Recognition of a PIN-family protein by a nanobody

The site considered here mixes two kinds of chemistry. Its helices and loops expose aromatic and aliphatic side chains among acidic and basic ones, so a binder must cover nonpolar surface without stranding the neighboring charges away from water. The target is a putative PIN-family toxin from a Sphaerochaeta toxin-antitoxin system, and the binder is a nanobody of 116 residues. All structures and changes in binding described here are computed, and none has been measured.

Target sequence: MRRLFVVIDTNVLVSAMIKYDSNPGQVIEFAFKGEFIPVLNEQIVSEYKEVLARPKFKLTEELISFIIDGIVDKAVMIEAEEIKIDMPDPKDVVFYAVTMEAKKLTDTYLVTGNLKHFPSRSFIVTPKQLLEVLSLRR

Starting nanobody: EVQLQASGGGLVQAGGSLRLSCAASRSVSDFVLMGWYRQAPGKQRELVASIFKEGATIYPDSVKGRFAISRDNAENTVYLQMNSLKPEDTAVYYCNTLDSGQGEFWGQGTQVTVSS

Predicted complex (target, then binder):
């Protein structure tokens, strides 16, 4: 069975780093274990680095790069054309756009801690919902 | 606050193996990540292995397939098994942890010397 593609919203990665024993943490764990294939582009990678570098997380640049490089090693890099869509946070458009491009190739989900920032779609899910999807495909 | 004690370094011939240990003053299951870094004279410190709380691991290409990180929750210890050692693996090796919201904590280093 072909593994799912998953676009990971930055807030899921952040939540995992704050409390790894959590649904976001399990999503990140599964990415590293190869339970799904993360989908990224350069803009998403850049946002991960920027957000994790905030002083309150007390992470070194070395550790941040190591974690992100580890995700990239498991990932497929997909660039998407700009999508004209009105979203509460314009920075979220890239996650939706990359998701839509990835869906042309195979089953793809966007996992986010904040569903209200995105259109209501069956493939845009919370960490808990993604984990349920993965358990059913076993 | 956590205290980390790294041990197991030494002198070994190229092609040989060593196992490093990092004993923690708290349960190793409490940390998001534990890891091993190394620093050779005149070089930048580099991360050579990390293990997440639930067991996922990360390695850079330079050691992938040769080094293996593991943890023993009962002994509060993280290990680095180093196989097929090369002279370029010579460095002081440090363990560290990432505690959620508190940042990284470091142990003292242990010297690994690989002779040709």
């Amino acid at each position: 069975m072909r593994r799912l593609f998953v676009v990971i919203d930055t807030n899921v990665l952040v939540s995992a780093m704050i409390k790894y024993d959590s649904n976001p943490g399990q999503v990140i764990e599964f990415a590293f274990k190869g339970e799904f294939i993360p989908v990224l582009n350069e803009q998403i990678v850049s946002e991960y680095k920027e957000v994790l570098a905030r002083p309150k997380f007390k992470l070194t640049e070395e550790l941040i790069s190591f974690i992100i490089d580890g995700i990239v090693d498991k990932a497929v890099m997909i660039e998407a054309e700009e999508i004209k869509i009105d979203m509460p946070d314009p920075k979220d458009v890239v996650f939706y756009a990359v998701t839509m491009e990835a869906k042309k190739l195979t089953d793809t989900y966007l996992v986010t801690g904040n569903l209200k920032h995105f259109p209501s779609r069956s493939f845009i899910v919370t960490p808990k919902q993604l984990l349920e999807v993965l358990s059913l495909r076993r | 606050e956590v205290q980390l004690q790294a041990s197991g370094g030494g002198l070994v011939q190229a092609g040989g193996s060593l196992r490093l240990s990092c004993a923690a003053s708290r349960s190793v299951s409490d940390f998001v990540l534990m890891g091993w870094y190394r620093q050779a004279p005149g070089k930048q410190r580099e991360l050579v292995a990390s293990i997440f709380k639930e067991g996922a691991t990360i390695y850079p290409d330079s050691v992938k397939g040769r080094f293996a990180i593991s943890r023993d929750n009962a002994e509060n210890t993280v290990y680095l098994q180093m196989n097929s050692l090369k002279p370029e693996d010579t460095a002081v090796y440090y363990c560290n942890t990432l505690d959620s919201g508190q940042g990284e904590f470091w142990g003292q280093g242990t010297q690994v010397t690989v002779s040709s």

Residues are numbered sequentially along each chain, not by an antibody scheme. In the starting model, the binder's CDR2 lies against target Tyr20, Glu29, Phe32 and Lys33. Its framework meets target Glu62, Phe66 and Asp73, while CDR3 reaches Ile18, Leu59, Thr60 and Leu63. Each design is made from, and compared with, the parent sequence, meaning the best one found up to that point.

1. With Y59S in CDR2 and L98E in CDR3, predicted affinity decreases sharply. In the parent sequence, binder Tyr59 only grazes target Phe66, whereas Leu98 packs against target Leu59. The variant has no reliable modelled binding mode. Placing a carboxylate against a leucine is a plausible cause, since it gives up hydration with no charged partner in return, but the two mutations are not separated.

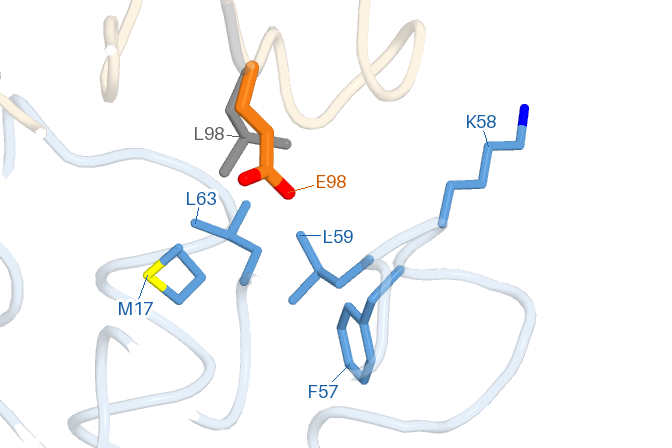
L98E is overlaid on the parent pose near target Phe57, Leu59 and Leu63, with the old side chain gray, the new one orange and target residues blue. Dashes in these pictures mark polar contacts in a single prediction; the description keeps to bonds found in a majority of the models.

2. G55R in CDR2, with S100H and G103Q in CDR3, is expected to reduce affinity greatly. Binder Gly55 and Ser100 originally form hydrogen bonds with target Glu29 and the Ile18 backbone, respectively, and Gly103 brushes target Lys58. No convincing complex is predicted. All three replacements add bulk and two remove a flexible glycine, so crowding or loop strain may be responsible.

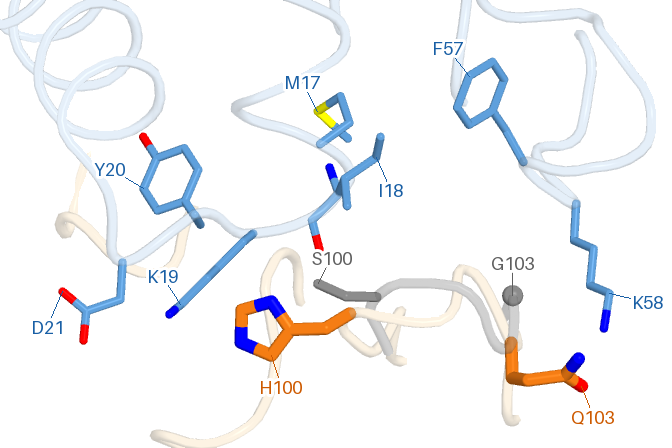
S100H and G103Q are overlaid on the parent pose near target Ile18, Tyr20 and Lys58.

3. The single CDR2 mutation S50N underperforms by a wide margin in silico. Binder Ser50 rests against target Phe66, and with asparagine the model no longer settles on a pose. An amide may be poorly accommodated beside this aromatic ring, although no new contacts are available to confirm it.

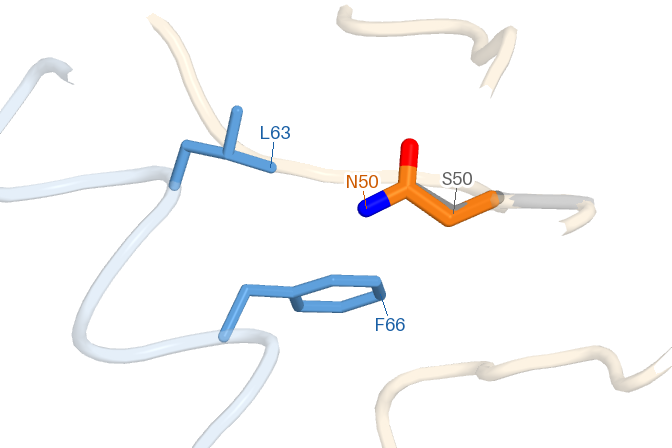
S50N is overlaid on the parent pose beside target Leu63 and Phe66.

4. When K53R and I58F are combined in CDR2, predicted affinity falls steeply. Binder Lys53 packs on target Tyr20, and Ile58 touches both target Phe32 and Phe66. The variant cannot be placed with confidence. Arginine keeps the charge, so suspicion falls more readily on fitting a rigid ring between two others, but either mutation could contribute.

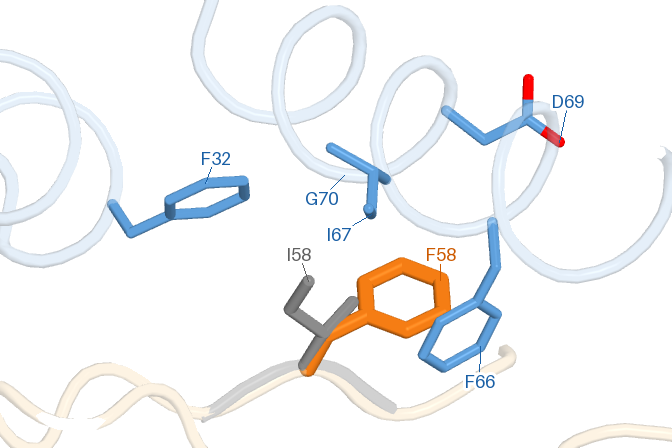
I58F is overlaid on the parent pose among target Phe32, Phe66 and Gly70.

5. Pairing S50G with G55R, both in CDR2, is expected to reduce affinity severely. The first removes the side chain that meets target Phe66, and the second replaces a glycine whose backbone bonds to target Glu29. Again no dependable pose emerges. Both designs containing Arg55 fare badly despite the nearby acid, though neither tests it alone.

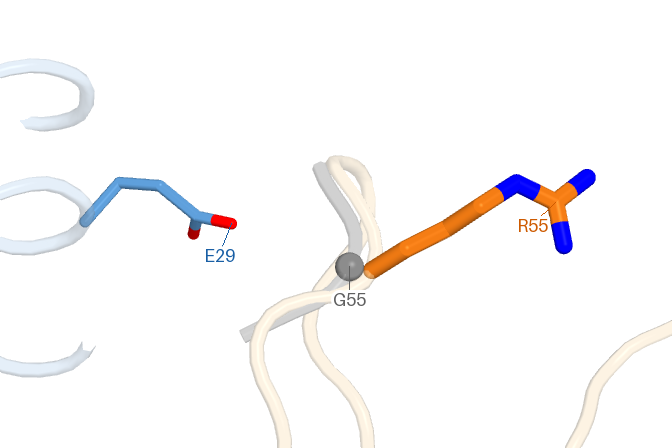
G55R is shown with target Glu29.

6. E54R, in CDR2, increases predicted affinity. Binder Glu54 packs on target Tyr20 and Glu29 and holds its negative charge close to target Asp21. Arg54 instead forms salt bridges with Asp21 and Glu29, packs along Gln26 and keeps the backbone hydrogen bond to Lys33. Binder Phe52 and Ala56 also gain packing on Glu29, while Val32 loses touch with target Met17. The likely reason for the gain is that repulsion at an acidic patch becomes attraction. This design becomes the parent sequence.

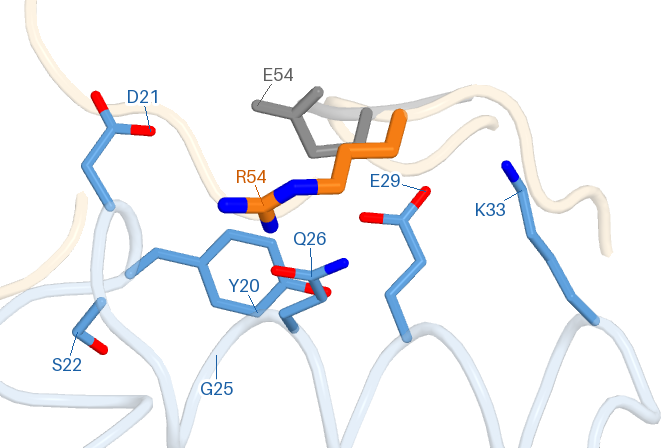
E54R is shown with target Tyr20, Asp21, Gln26, Glu29 and Lys33.

7. V32I in CDR1, together with K53S and I58L in CDR2, outperforms the parent sequence in silico. Binder Ile32, one carbon larger than valine, keeps target Tyr20 and recovers Met17. Ser53 still touches Tyr20. Leu58 retains target Phe32 and Phe66 and also reaches Gly70. Modest aliphatic adjustments appear to improve the fit, although the credit cannot be divided. All three mutations are carried forward.

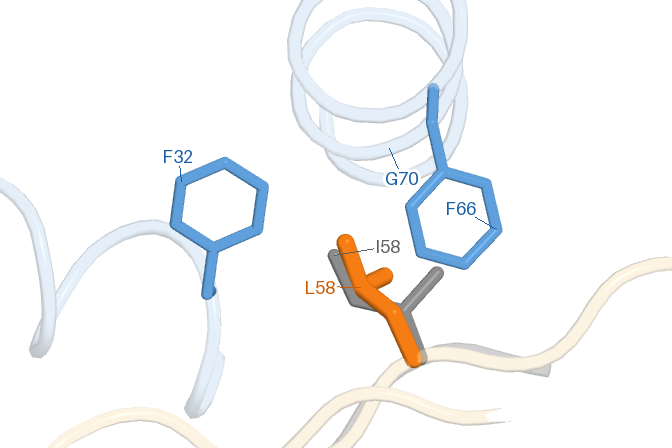
I58L is shown with target Phe32, Phe66 and Gly70.

8. For S50G in CDR2 with G103S in CDR3, predicted affinity decreases greatly. Binder residue 50 makes only marginal contact with target Phe66 before and after, and residue 103 loses its faint contact with target Phe57 and Lys58. Elsewhere, binder Asp30 loses hydrogen bonds to the backbone of target Tyr20 and Asp21, and Phe52 trades Glu29 for Tyr20. The direct changes seem too small to explain the loss, which may involve backbone flexibility.

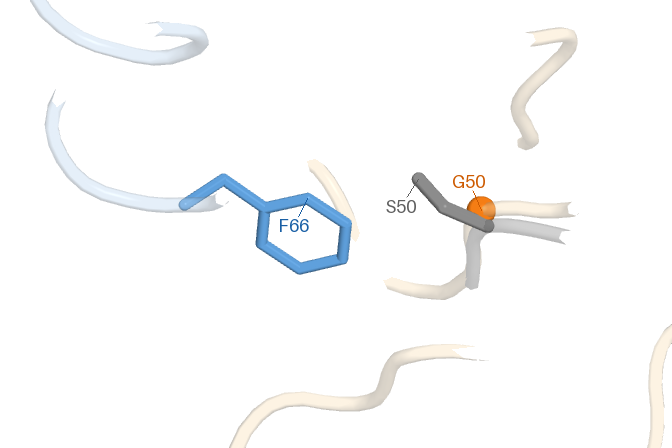
S50G is shown beside target Phe66.

9. A design carrying L33V in CDR1 and S50L and A56Y in CDR2 underperforms in silico. Binder Val33 stays at the fringe of target Leu63, while Leu50 now packs on Leu63 and Phe66. Tyr56 keeps alanine's packing on target Glu29, Phe32 and Lys33 and bonds to the Phe32 backbone, but the backbone hydrogen bond to Glu29 disappears. Binder Ile32 also slips from target Met17 to Ile18. The added bulk may displace existing interactions as it creates new ones.

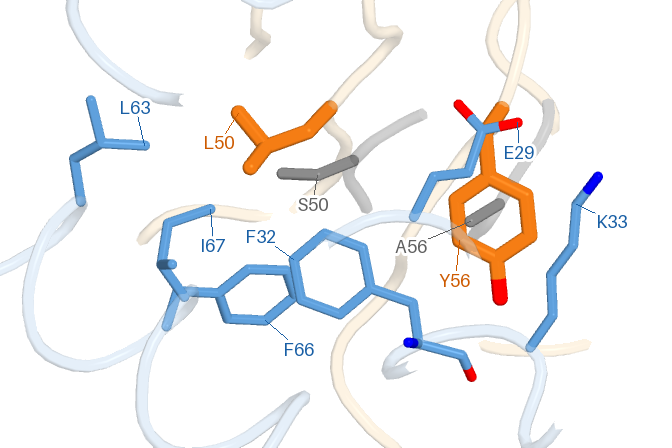
A56Y and S50L are shown with target Glu29, Phe32, Lys33, Leu63 and Phe66.

10. The CDR3 mutations S100V and G103E are expected to reduce affinity. Binder Ser100, which in this parent bonds to the backbone of target Tyr20, gives way to a valine that packs on Met17 and Phe57. Glu103 only skims target Lys58 and forms no salt bridge. The new nonpolar contact may not repay the lost hydrogen bond, or the loop may need its glycine.

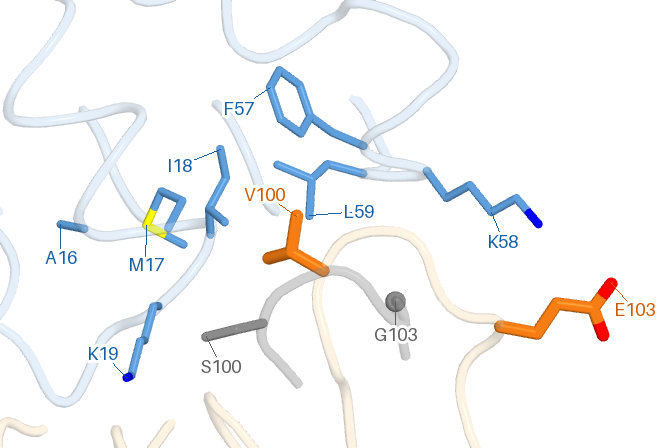
S100V and G103E are shown with target Met17, Ile18, Phe57 and Lys58.

11. S50R in CDR2 and E104D in CDR3 bring a large decrease in predicted affinity. In the parent sequence, binder Ser50 is just within reach of target Phe66, and Glu104 packs on target Leu63. No credible complex is obtained. A long cation beside the aromatic ring and a shortened acid beside the leucine are both possible liabilities.

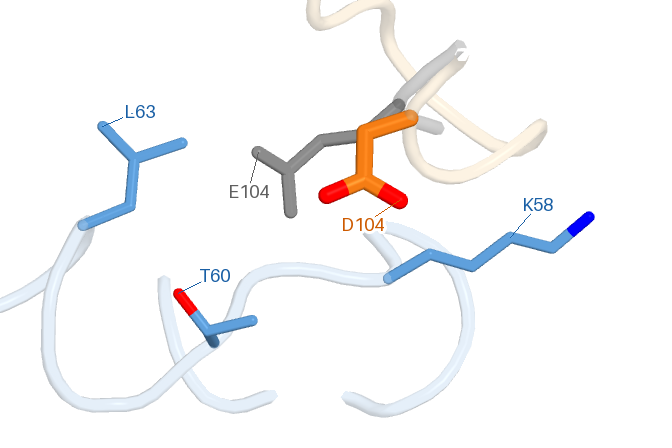
E104D is overlaid on the parent pose near target Lys58, Thr60 and Leu63.

12. Three CDR2 mutations, S50Q, F52Y and Y59V, together underperform badly in silico. Binder Gln50 hardly engages target Leu63 and Phe66, Tyr52 repeats phenylalanine's packing on Glu29 and Phe32, and Val59 has no lasting contact. More tellingly, binder Leu58 loses both Phe32 and Phe66, and Leu47 loses its backbone hydrogen bond to target Glu62. The mutations appear to unseat neighbors that cover the hydrophobic surface.

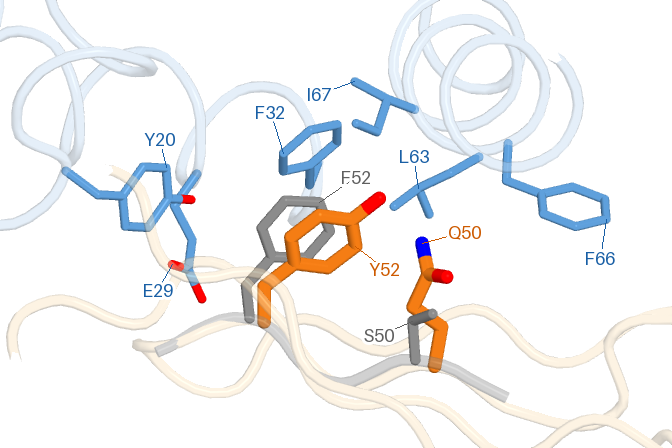
F52Y and S50Q are shown with target Glu29, Phe32, Leu63 and Phe66.

13. With V28I alone, in CDR1, predicted affinity drops sharply. Neither side chain makes persistent contact with the target. Binder Asp30 loses its backbone partners, Phe52 moves from target Glu29 to Tyr20, and Ser100 gains hydrogen bonds to the target's Met17 and Ile18 backbone. An indirect effect on loop shape is possible, but the contacts do not account for so large a change.

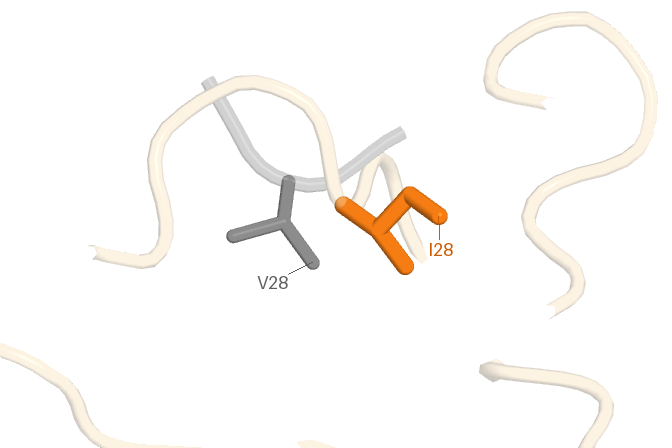
V28I is shown, with no target residue close enough to be drawn.

14. F31M, also in CDR1, is expected to reduce affinity substantially. Binder Phe31 only brushes target Tyr20, and methionine makes no stable contact. The Asp30 hydrogen bonds again vanish, as does the packing of binder Ala56 on target Glu29. The ring may support the loop's conformation more than it binds the target directly.

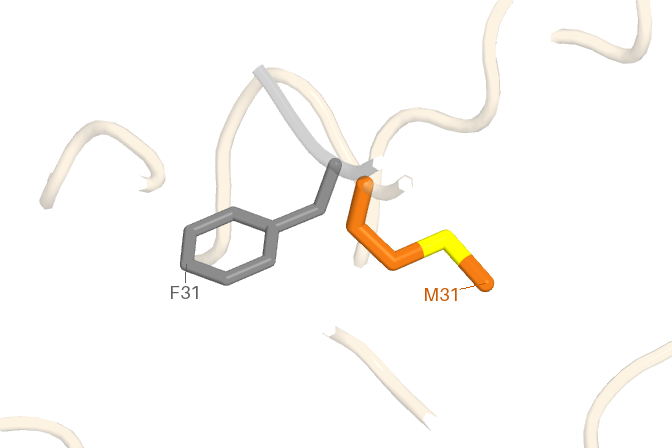
F31M is shown, with no target residue near enough to appear.

15. On its own, the CDR3 mutation E104D greatly decreases predicted affinity. Binder Glu104 packs on target Leu63, and in the starting model it also forms hydrogen bonds with Thr60. Aspartate keeps the charge but yields no trustworthy pose, which suggests that the extra methylene provides necessary reach or packing. This mutation could by itself explain design 11, so that result says little about Arg50.

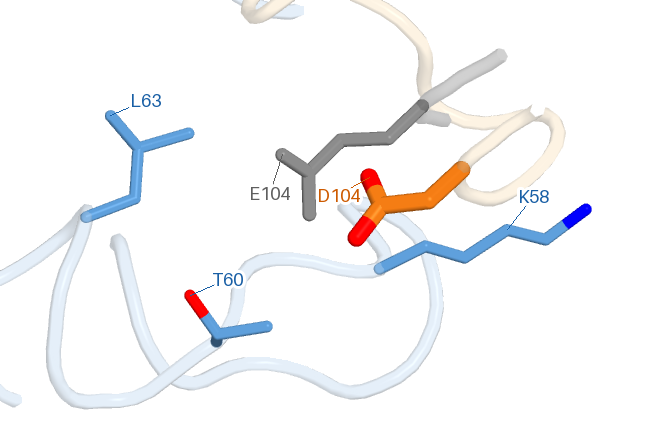
E104D is superimposed on the parent pose beside target Lys58, Thr60 and Leu63.

16. Combining F31T in CDR1, S53I in CDR2 and S100N in CDR3 underperforms heavily in silico. Binder Thr31 has no regular target contact, Ile53 still packs on target Tyr20, and Asn100 keeps the hydrogen bond to the Tyr20 backbone while adding contact with Ile18. Since the latter two preserve their interactions, loss of the Phe31 ring is a reasonable suspect, consistent with design 14.

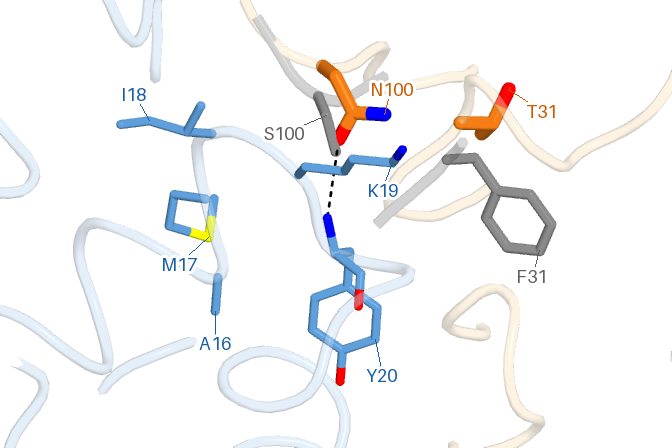
S100N and F31T are shown with target Met17, Ile18 and Tyr20.

17. M34V in CDR1 with G101L in CDR3 is expected to enhance affinity. Binder residue 34 has no sustained target contact in either form. Gly101 only approaches target Met17, Ile18 and Lys56, whereas Leu101 packs on Lys56 and Phe57, and neighboring Ser100 gains a hydrogen bond to the Met17 backbone. Covering an aromatic ring and probably the lysine's aliphatic stem is the likelier source of the gain, though Val34 may help indirectly. The Asp30 hydrogen bonds are lost here too, so their loss alone is a poor explanation for earlier declines. Both mutations are kept.

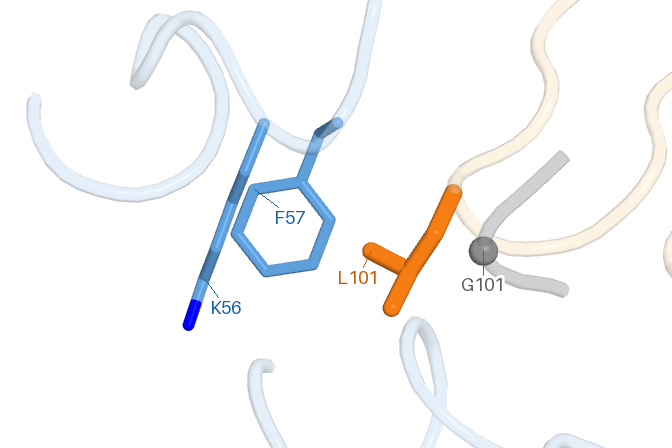
G101L is shown with target Lys56 and Phe57.

Design 17 is the best overall. It carries V32I, M34V, K53S, E54R, I58L and G101L, its modelled interface is confident, and its predicted affinity is far above that of the starting nanobody.

Final nanobody: EVQLQASGGGLVQAGGSLRLSCAASRSVSDFILVGWYRQAPGKQRELVASIFSRGATLYPDSVKGRFAISRDNAENTVYLQMNSLKPEDTAVYYCNTLDSLQGEFWGQGTQVTVSS

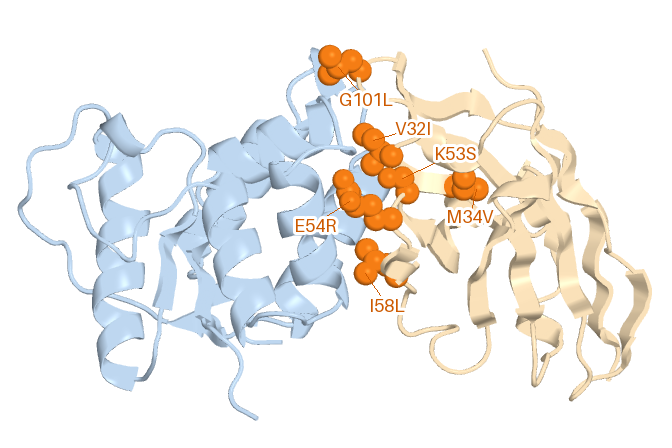
The whole final complex is shown with the target pale blue, the binder pale orange and the side chains that differ from the start as orange spheres.

The predictions favor a binder that answers the acidic patch around target Asp21 and Glu29 with arginine at position 54, the only gain traced to a single mutation. They also favor aliphatic side chains on the hydrophobic patches: binder Ile32 on target Met17 and Tyr20, Leu58 on Phe32 and Phe66, Leu98 on Leu59 and Leu63, and Leu101 on Lys56 and Phe57. Binder Phe52 adds aromatic packing on Tyr20 and Phe32, while framework Leu47 and Pro60 cover Phe66 and Lys64 pairs with target Asp73. Small residues suit positions 55, 56 and 100, where Gly55 and Ala56 bond through their backbones to target Glu29, and Ser100 bonds to the target's Met17 and Ile18 backbone.

The predictions disfavor an acid at binder position 54, a shorter acid at 104, and changes to Val28 or Phe31, even though these two make little or no target contact. Every design that replaces Ser50, Gly55, Ser100 or Gly103 also loses predicted affinity, as do those with a charge at 98 or a ring at 56 or 58. Of these, only S50N is tested alone, so the others are cautions rather than rules.